User: The target is the zinc chelation protein SecC from Pseudomonadota.

Target sequence: MKTADANQIYVMEFCSSICAHSEPVIVECSPVHGTAENECFELVGRKVQEFGGNQVFGWAVWEKPGVFIEAEFHSVWQQPNGTYLDINPRNPAFNIKTILFVPDKKIKYEEKQIDNIRKPLVNDNDVIRFLYLSTKRFQILNRGQRTYEHGEISLPNKEMKEYQRTIKELIKLQNTINKRYSTVIA

Starting minibinder: SLKELAAKVKKYLTEDKIKALKKFVNSDEEEYIITDALMEVLRIISNLGGEINPDNFRELVKEIVK

Computed backbone of the complex, before any changes:
Amino acid sequence: MKTADANQIYVMEFCSSICAHSEPVIVECSPVHGTAENECFELVGRKVQEFGGNQVFGWAVWEKPGVFIEAEFHSVWQQPNGTYLDINPRNPAFNIKTILFVPDKKIKYEEKQIDNIRKPLVNDNDVIRFLYLSTKRFQILNRGQRTYEHGEISLPNKEMKEYQRTIKELIKLQNTINKRYSTVIA
Amino acid sequence: SLKELAAKVKKYLTEDKIKALKKFVNSDEEEYIITDALMEVLRIISNLGGEINPDNFRELVKEIVK
Repeated sequence: MKTADANQIYVMEFCSSICAHSEPVIVECSPVHGTAENECFELVGRKVQEFGGNQVFGWAVWEKPGVFIEAEFHSVWQQPNGTYLDINPRNPAFNIKTILFVPDKKIKYEEKQIDNIRKPLVNDNDVIRFLYLSTKRFQILNRGQRTYEHGEISLPNKEMKEYQRTIKELIKLQNTINKRYSTVIA
Repeated sequence: SLKELAAKVKKYLTEDKIKALKKFVNSDEEEYIITDALMEVLRIISNLGGEINPDNFRELVKEIVK
């Protein structure tokens, strides 16, 4: 997965489908250092408390180029001078220097989990099913009161078996998709 | 090899992720789940161009957390 390329028409169409009244913005990454990587909302909240500016909620947009695109619920720091920064720690294996961000004034962080928005870019049943199962994984983990839980989640035995089957199929589909689309560079 | 892949993946994991993976490995499959650390492993392997055997995934995670 890579930062979505704002020069692509399909990227801009996807962004518009998420929030028609919002202009996508390229945001520089300036990750805070530390061991806590999962809490961009809390990290931005602390930056606002310490240095001012605003916490801006919206969607980070990612793609496997030409294969599928997705939006991740995210927040960035609007500095007092109006400039956006993404301060979320990220895995260095992915070499992410900028993100494509769609501000969304309608979405609010209410301490419940919010799933990614996903769209296939090809008519490939393996890609379509991969995205469906990615959503199903989220649903299994976040049913009922679990949507308000953070950290480790304990599943009943039936749901654990469902989760395990879902993960196995996701792994198979990831291998298939990566082999099928591994060599095309735009 | 599984050992070589595990070493490459481990290099990109934080202590918190490794701790979560240890809990996954040491748990009874019926009583435990890991929310984001397993997906992080899958994303790292995908970025490295590796292939994952879904029937060996628990063994790969065991090797990572050694």

Advisor: Every structure here is modeled, and every effect on binding is a prediction drawn from those models.

User: What happens with p.Tyr32Phe, p.Glu51Asn and p.Ile52Thr in the binder?

Advisor: The predicted effect is strongly negative, and no reliable pose emerges. In the parent sequence, strand residue Tyr32 grazes target Met160, while loop residues Glu51 and Ile52 pair with target Lys179 and pack against target Ile171, respectively. Losing that charge and hydrophobic bulk may matter, but the three substitutions cannot be separated.

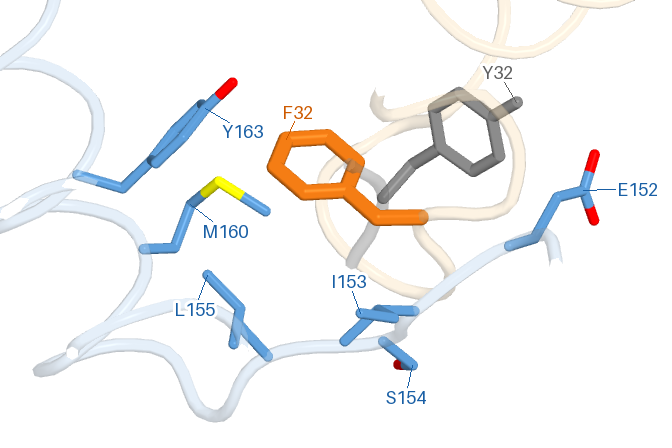
Binder p.Tyr32Phe, overlaid on the parent pose near target Leu155, Met160 and Tyr163, with the old side chain gray, the new one orange and target residues blue. Each close-up shows one of several predicted models, with close polar atoms joined by dashes; the description keeps to bonds found in a majority of the models.

User: And p.Lys23Phe, in the second helix?

Advisor: It scores below the parent sequence. Lysine forms a salt bridge with target Glu152, whereas phenylalanine hardly reaches it. An aromatic ring is probably a poor substitute for a positive charge beside this carboxylate.

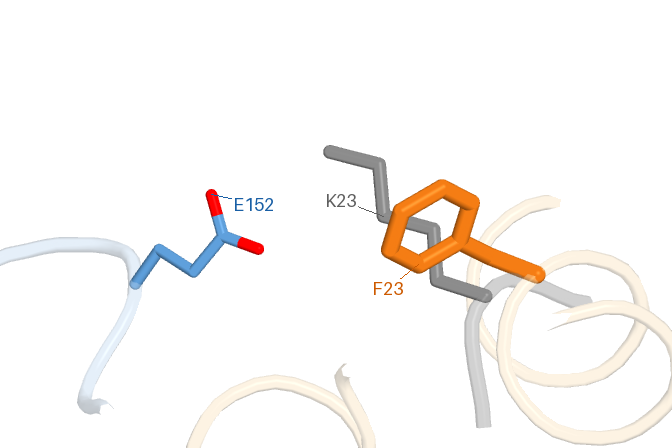
Binder p.Lys23Phe with target Glu152.

User: How about p.Tyr32Phe with p.Glu40Gln and p.Asn47Thr?

Advisor: This design is predicted to be very damaging. Phe32 packs against target Met160 and Tyr163, but the binder's third helix loses two hydrogen bonds: position 40 to target Asn91, and position 47 to the backbone of target Ala93. Those losses plausibly outweigh the packing, though no substitution is isolated.

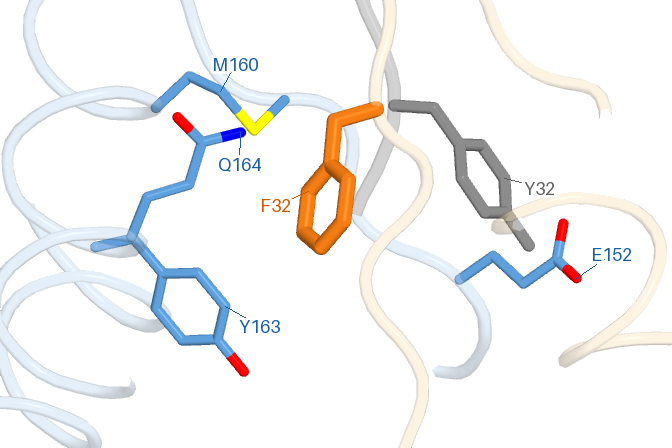
Binder p.Tyr32Phe with target Glu152, Met160, Tyr163 and Gln164.

User: What about p.Tyr12Asn, p.Ile33Glu and p.Phe57Asp?

Advisor: Together they score far below the parent sequence, with no dependable pose. Originally, Tyr12 in the first helix lies against target Pro92 and Ala93, strand residue Ile33 brushes target Ile153, and Phe57 in the fourth helix packs against target Ile171. Making all three polar could disrupt the interface or the binder's own fold.

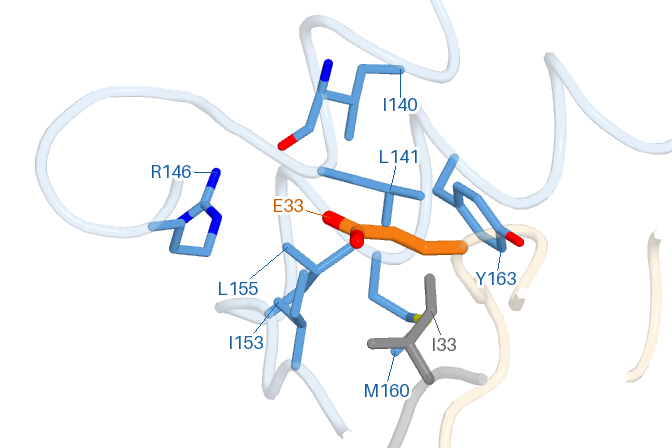
Binder p.Ile33Glu, overlaid on the parent pose near target Leu141, Ile153 and Leu155.

User: What does p.Glu51Tyr do?

Advisor: It is computed to be unfavorable. Tyrosine keeps the contact with target Asn175 but cannot form the salt bridge to target Lys179. The pose shifts, and binder Ile52 loses target Ile171, suggesting that the charge pair helps position this loop.

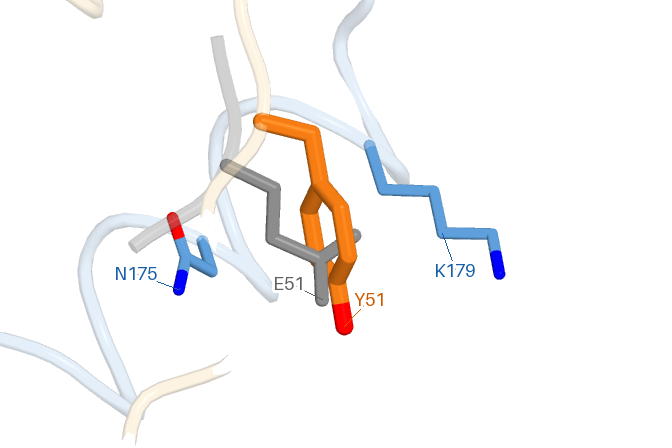
Binder p.Glu51Tyr with target Asn175 and Lys179.

User: And p.Asp36Glu, in the third helix?

Advisor: It is predicted to be tolerated, scoring about level with the parent sequence, which stays unchanged. Aspartate only skims target Asn38, while the longer glutamate forms a salt bridge with target Arg137. An extra charge pair need not bring a net gain.

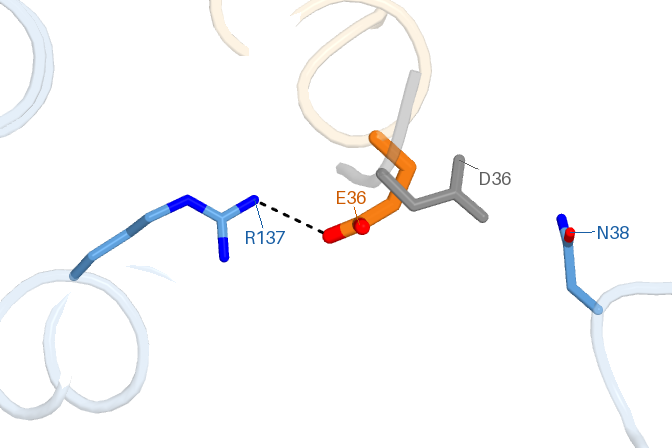
Binder p.Asp36Glu with target Asn38 and Arg137.

User: How does p.Lys23Pro fare?

Advisor: The predicted effect is negative. Proline touches target Glu152 but, like phenylalanine, forms no salt bridge, again suggesting that the charge matters. It may also strain the helix, and binder Asp55 loses its pairing with target Lys168.

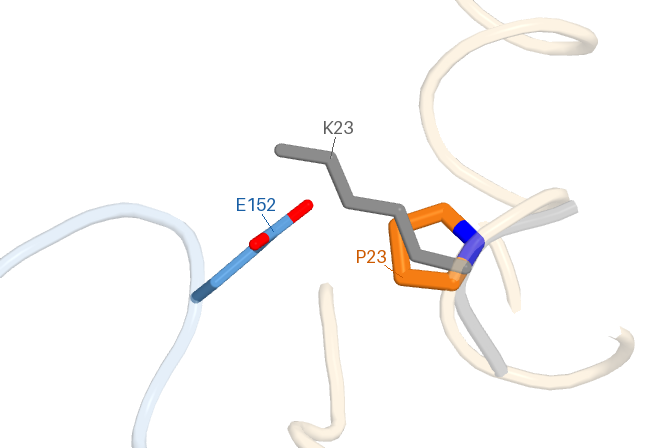
Binder p.Lys23Pro with target Glu152.

User: What about its neighbor, with p.Phe24Tyr?

Advisor: This scores above the parent sequence and is carried forward. Neither ring contacts the target consistently, but two hydrogen bonds appear elsewhere: binder Glu31 to target Ser154, and binder Tyr32 to target Leu155, backbone to backbone. The added hydroxyl may indirectly help seat the binder's strand against the target's.

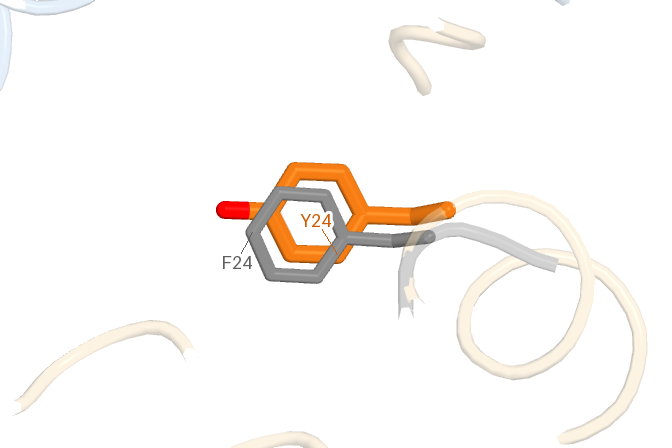
Binder p.Phe24Tyr, with no target residue close enough to draw.

User: What comes of p.Arg43Asn, p.Ser46Ile and p.Glu51Gly?

Advisor: The combination is computed to be highly unfavorable. In the third helix, position 43 still packs against target Phe94, but Ile46 trades serine's hydrogen bond to target Asn178 for packing against target Gln174. Gly51 gives up the salt bridge to target Lys179. That echoes p.Glu51Tyr, although all three may contribute.

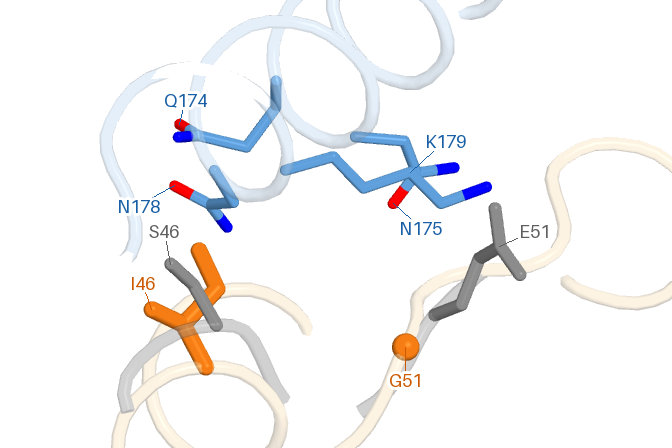
Binder p.Ser46Ile and p.Glu51Gly with target Gln174, Asn175, Asn178 and Lys179.

User: And p.Ile34Thr, p.Ile52Thr and p.Pro54Arg?

Advisor: The predicted effect is severely negative. Strand residue Ile34 packs against target Leu141, Leu155 and Tyr163 and bonds to the backbone of target Ile153; threonine keeps none of this. Loop positions 52 and 54 both lose target Ile171, Arg54 sits near the like charge of target Lys172, and the pose moves. Weakening two hydrophobic patches at once is a likely explanation.

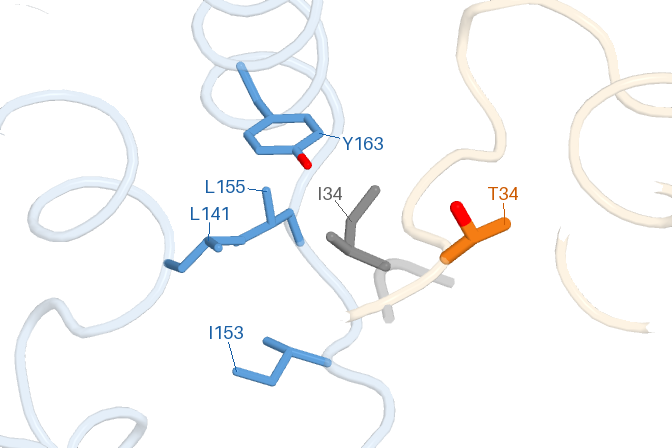
Binder p.Ile34Thr with target Leu141, Ile153, Leu155 and Tyr163.

User: What does p.Glu30Arg do, in the loop before the strand?

Advisor: It scores below the parent sequence. Glutamate barely reaches target Leu155, and arginine adds only glancing contacts with target Pro156 and Asn157. Binder Glu31 loses its hydrogen bond to target Ser154, but the contacts offer no firm explanation.

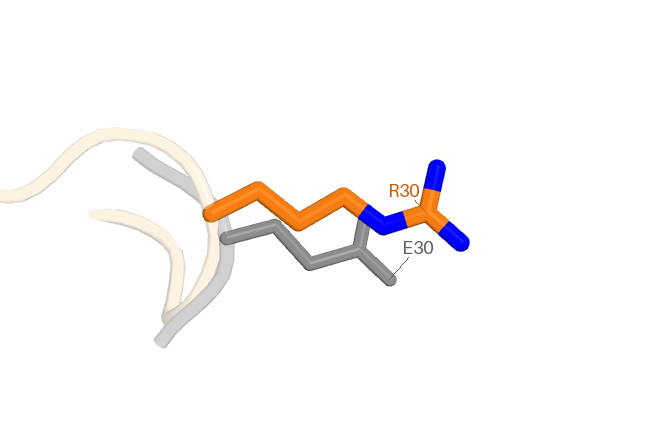
Binder p.Glu30Arg, with no target residue near enough to show.

User: How about p.Tyr12Asp, p.Glu31Lys and p.Arg58Phe?

Advisor: This design is predicted to be advantageous and becomes the parent sequence. Asp12 keeps the backbone hydrogen bond to target Asn91 and the contact with target Ala93. Lys31 still rests against target Ser154, without the hydrogen bond. In the fourth helix, where arginine had no lasting contact, Phe58 packs against target Gln164, Ile167 and Lys168. Binder Tyr24 also now reaches target Met160 and Gln164, while binder Asp55 loses its salt bridge. Greater coverage of the target helix may explain the gain, but the credit belongs to the group.

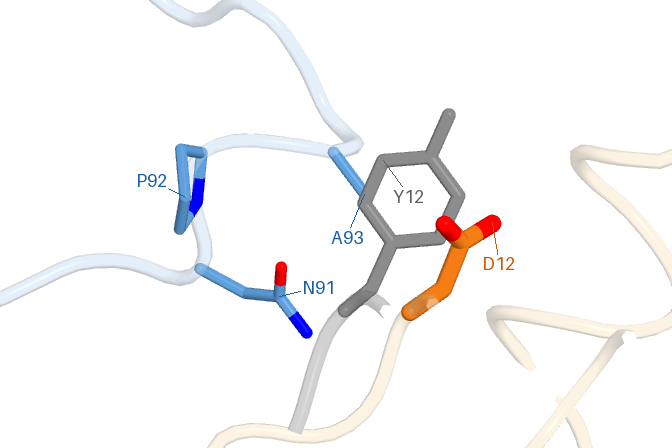
Binder p.Tyr12Asp with target Asn91, Pro92 and Ala93.

User: What happens with p.Asp36Leu?

Advisor: It is predicted to be very damaging. Aspartate has no stable target contact in this parent sequence, and leucine adds packing against target Asn38, so the contacts do not explain the drop. Since glutamate is tolerated, this position may need an acidic or at least polar side chain.

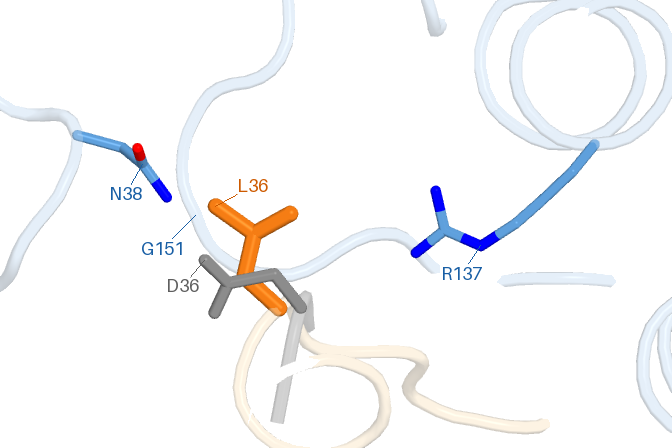
Binder p.Asp36Leu with target Asn38, Arg137 and Gly151.

User: And p.Glu40Asp?

Advisor: It is computed to be unfavorable. The shorter side chain touches target Phe94 instead of hydrogen bonding to target Asn91, and binder Asn47 loses its contacts with target Ala93 and Phe94. The charge is unchanged, so reach seems to matter.

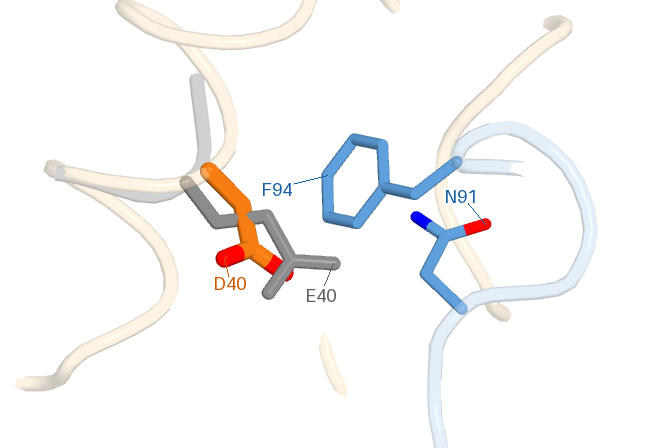
Binder p.Glu40Asp with target Asn91 and Phe94.

User: What about the loop substitution p.Glu29Ser?

Advisor: The predicted effect is essentially neutral, and it is not carried forward. Both side chains only graze target Asn157. Binder Glu30 gains a backbone hydrogen bond to that residue, without an evident benefit.

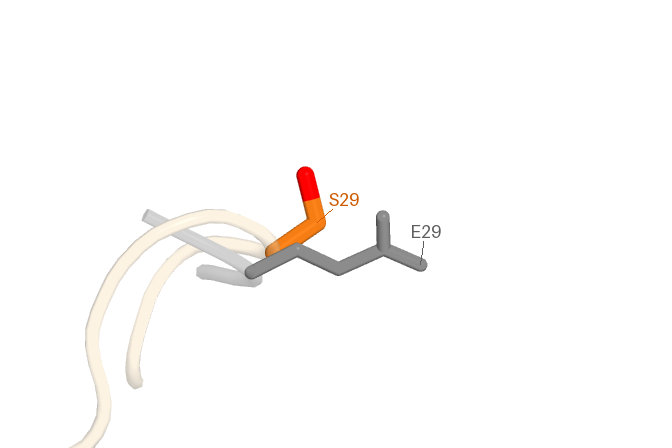
Binder p.Glu29Ser, with no target residue close enough to draw.

User: How does p.Tyr32Gln fare?

Advisor: It scores below the parent sequence. Glutamine preserves the backbone bond to target Leu155 and the contact with target Met160, but loses the packing against target Asn157. Binder Thr35 also loses target Glu152. The broad ring probably covers this surface better than a flexible amide.

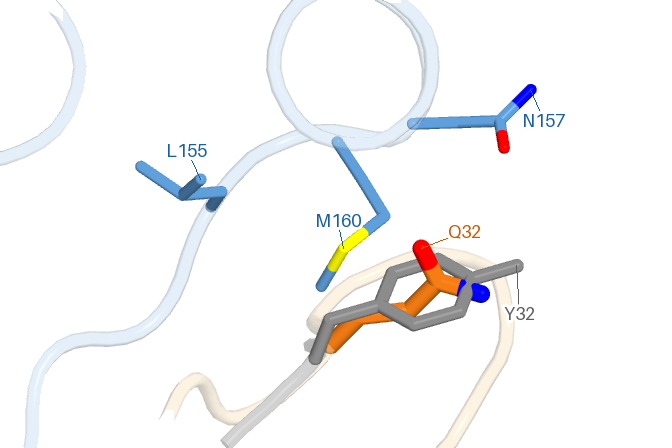
Binder p.Tyr32Gln with target Leu155, Asn157 and Met160.

User: And p.Ile45Leu, in the third helix?

Advisor: The predicted effect is positive, so it is kept. Neither side chain makes lasting contact with the target. However, binder Ser46 gains a hydrogen bond to target Gln174, and binder Asp55 regains its salt bridge with target Lys168, which binder Phe58 no longer touches. Leucine suits helices well and may subtly adjust the binder's internal packing.

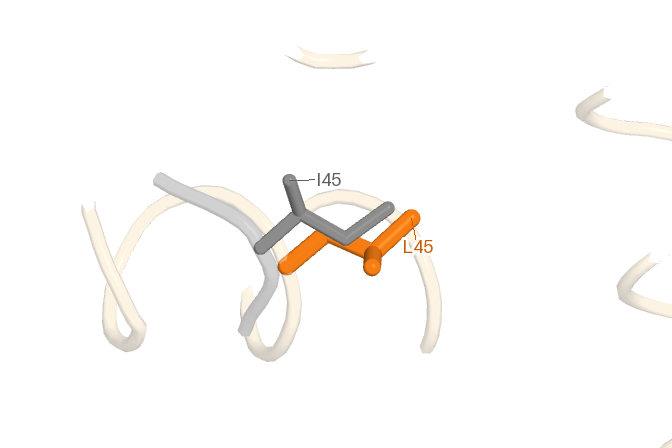
Binder p.Ile45Leu, with no target residue near enough to show.

User: Which design is best overall?

Advisor: The one carrying p.Tyr12Asp, p.Phe24Tyr, p.Glu31Lys, p.Ile45Leu and p.Arg58Phe. It scores far above the start, with a confidently predicted interface.

Final sequence: SLKELAAKVKKDLTEDKIKALKKYVNSDEEKYIITDALMEVLRILSNLGGEINPDNFFELVKEIVK

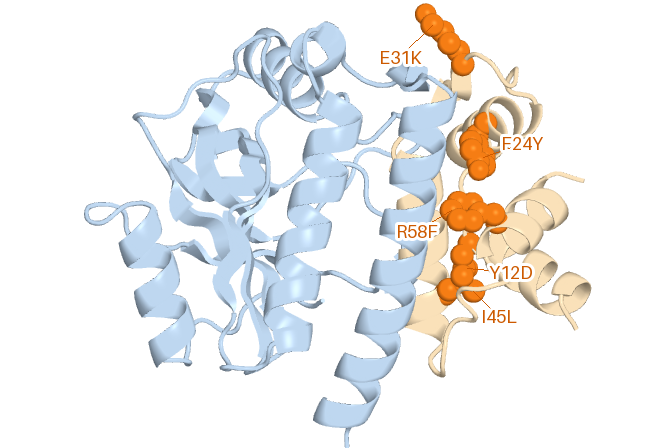
The final complex, with the target pale blue, the binder pale orange and side chains that differ from the start as orange spheres.

User: What does this target want from a binder?

Advisor: The predictions favor a binder strand that pairs with the backbone of target Ile153 and Leu155, with aromatic Tyr32 and hydrophobic Ile34 covering target Met160 and its surroundings. They also favor nonpolar side chains at binder positions 42, 52, 54, 57 and 58, against the target helix bearing Ile167 and Ile171, although that evidence comes from contacts and combined substitutions.

Around these patches, the models prefer a positive charge at binder position 23 for target Glu152 and a negative one at 51 for target Lys179. Binder Glu40 and Asn47 supply hydrogen bonds to target Asn91 and Ala93, while binder Arg43 and Ile44 cover target Phe94. Binder Tyr24 and Leu45 appear to help at least partly indirectly.

The predictions argue against removing those two salt bridges, shortening binder Glu40, placing leucine at binder position 36 or arginine at 30, and making the hydrophobic contacts polar.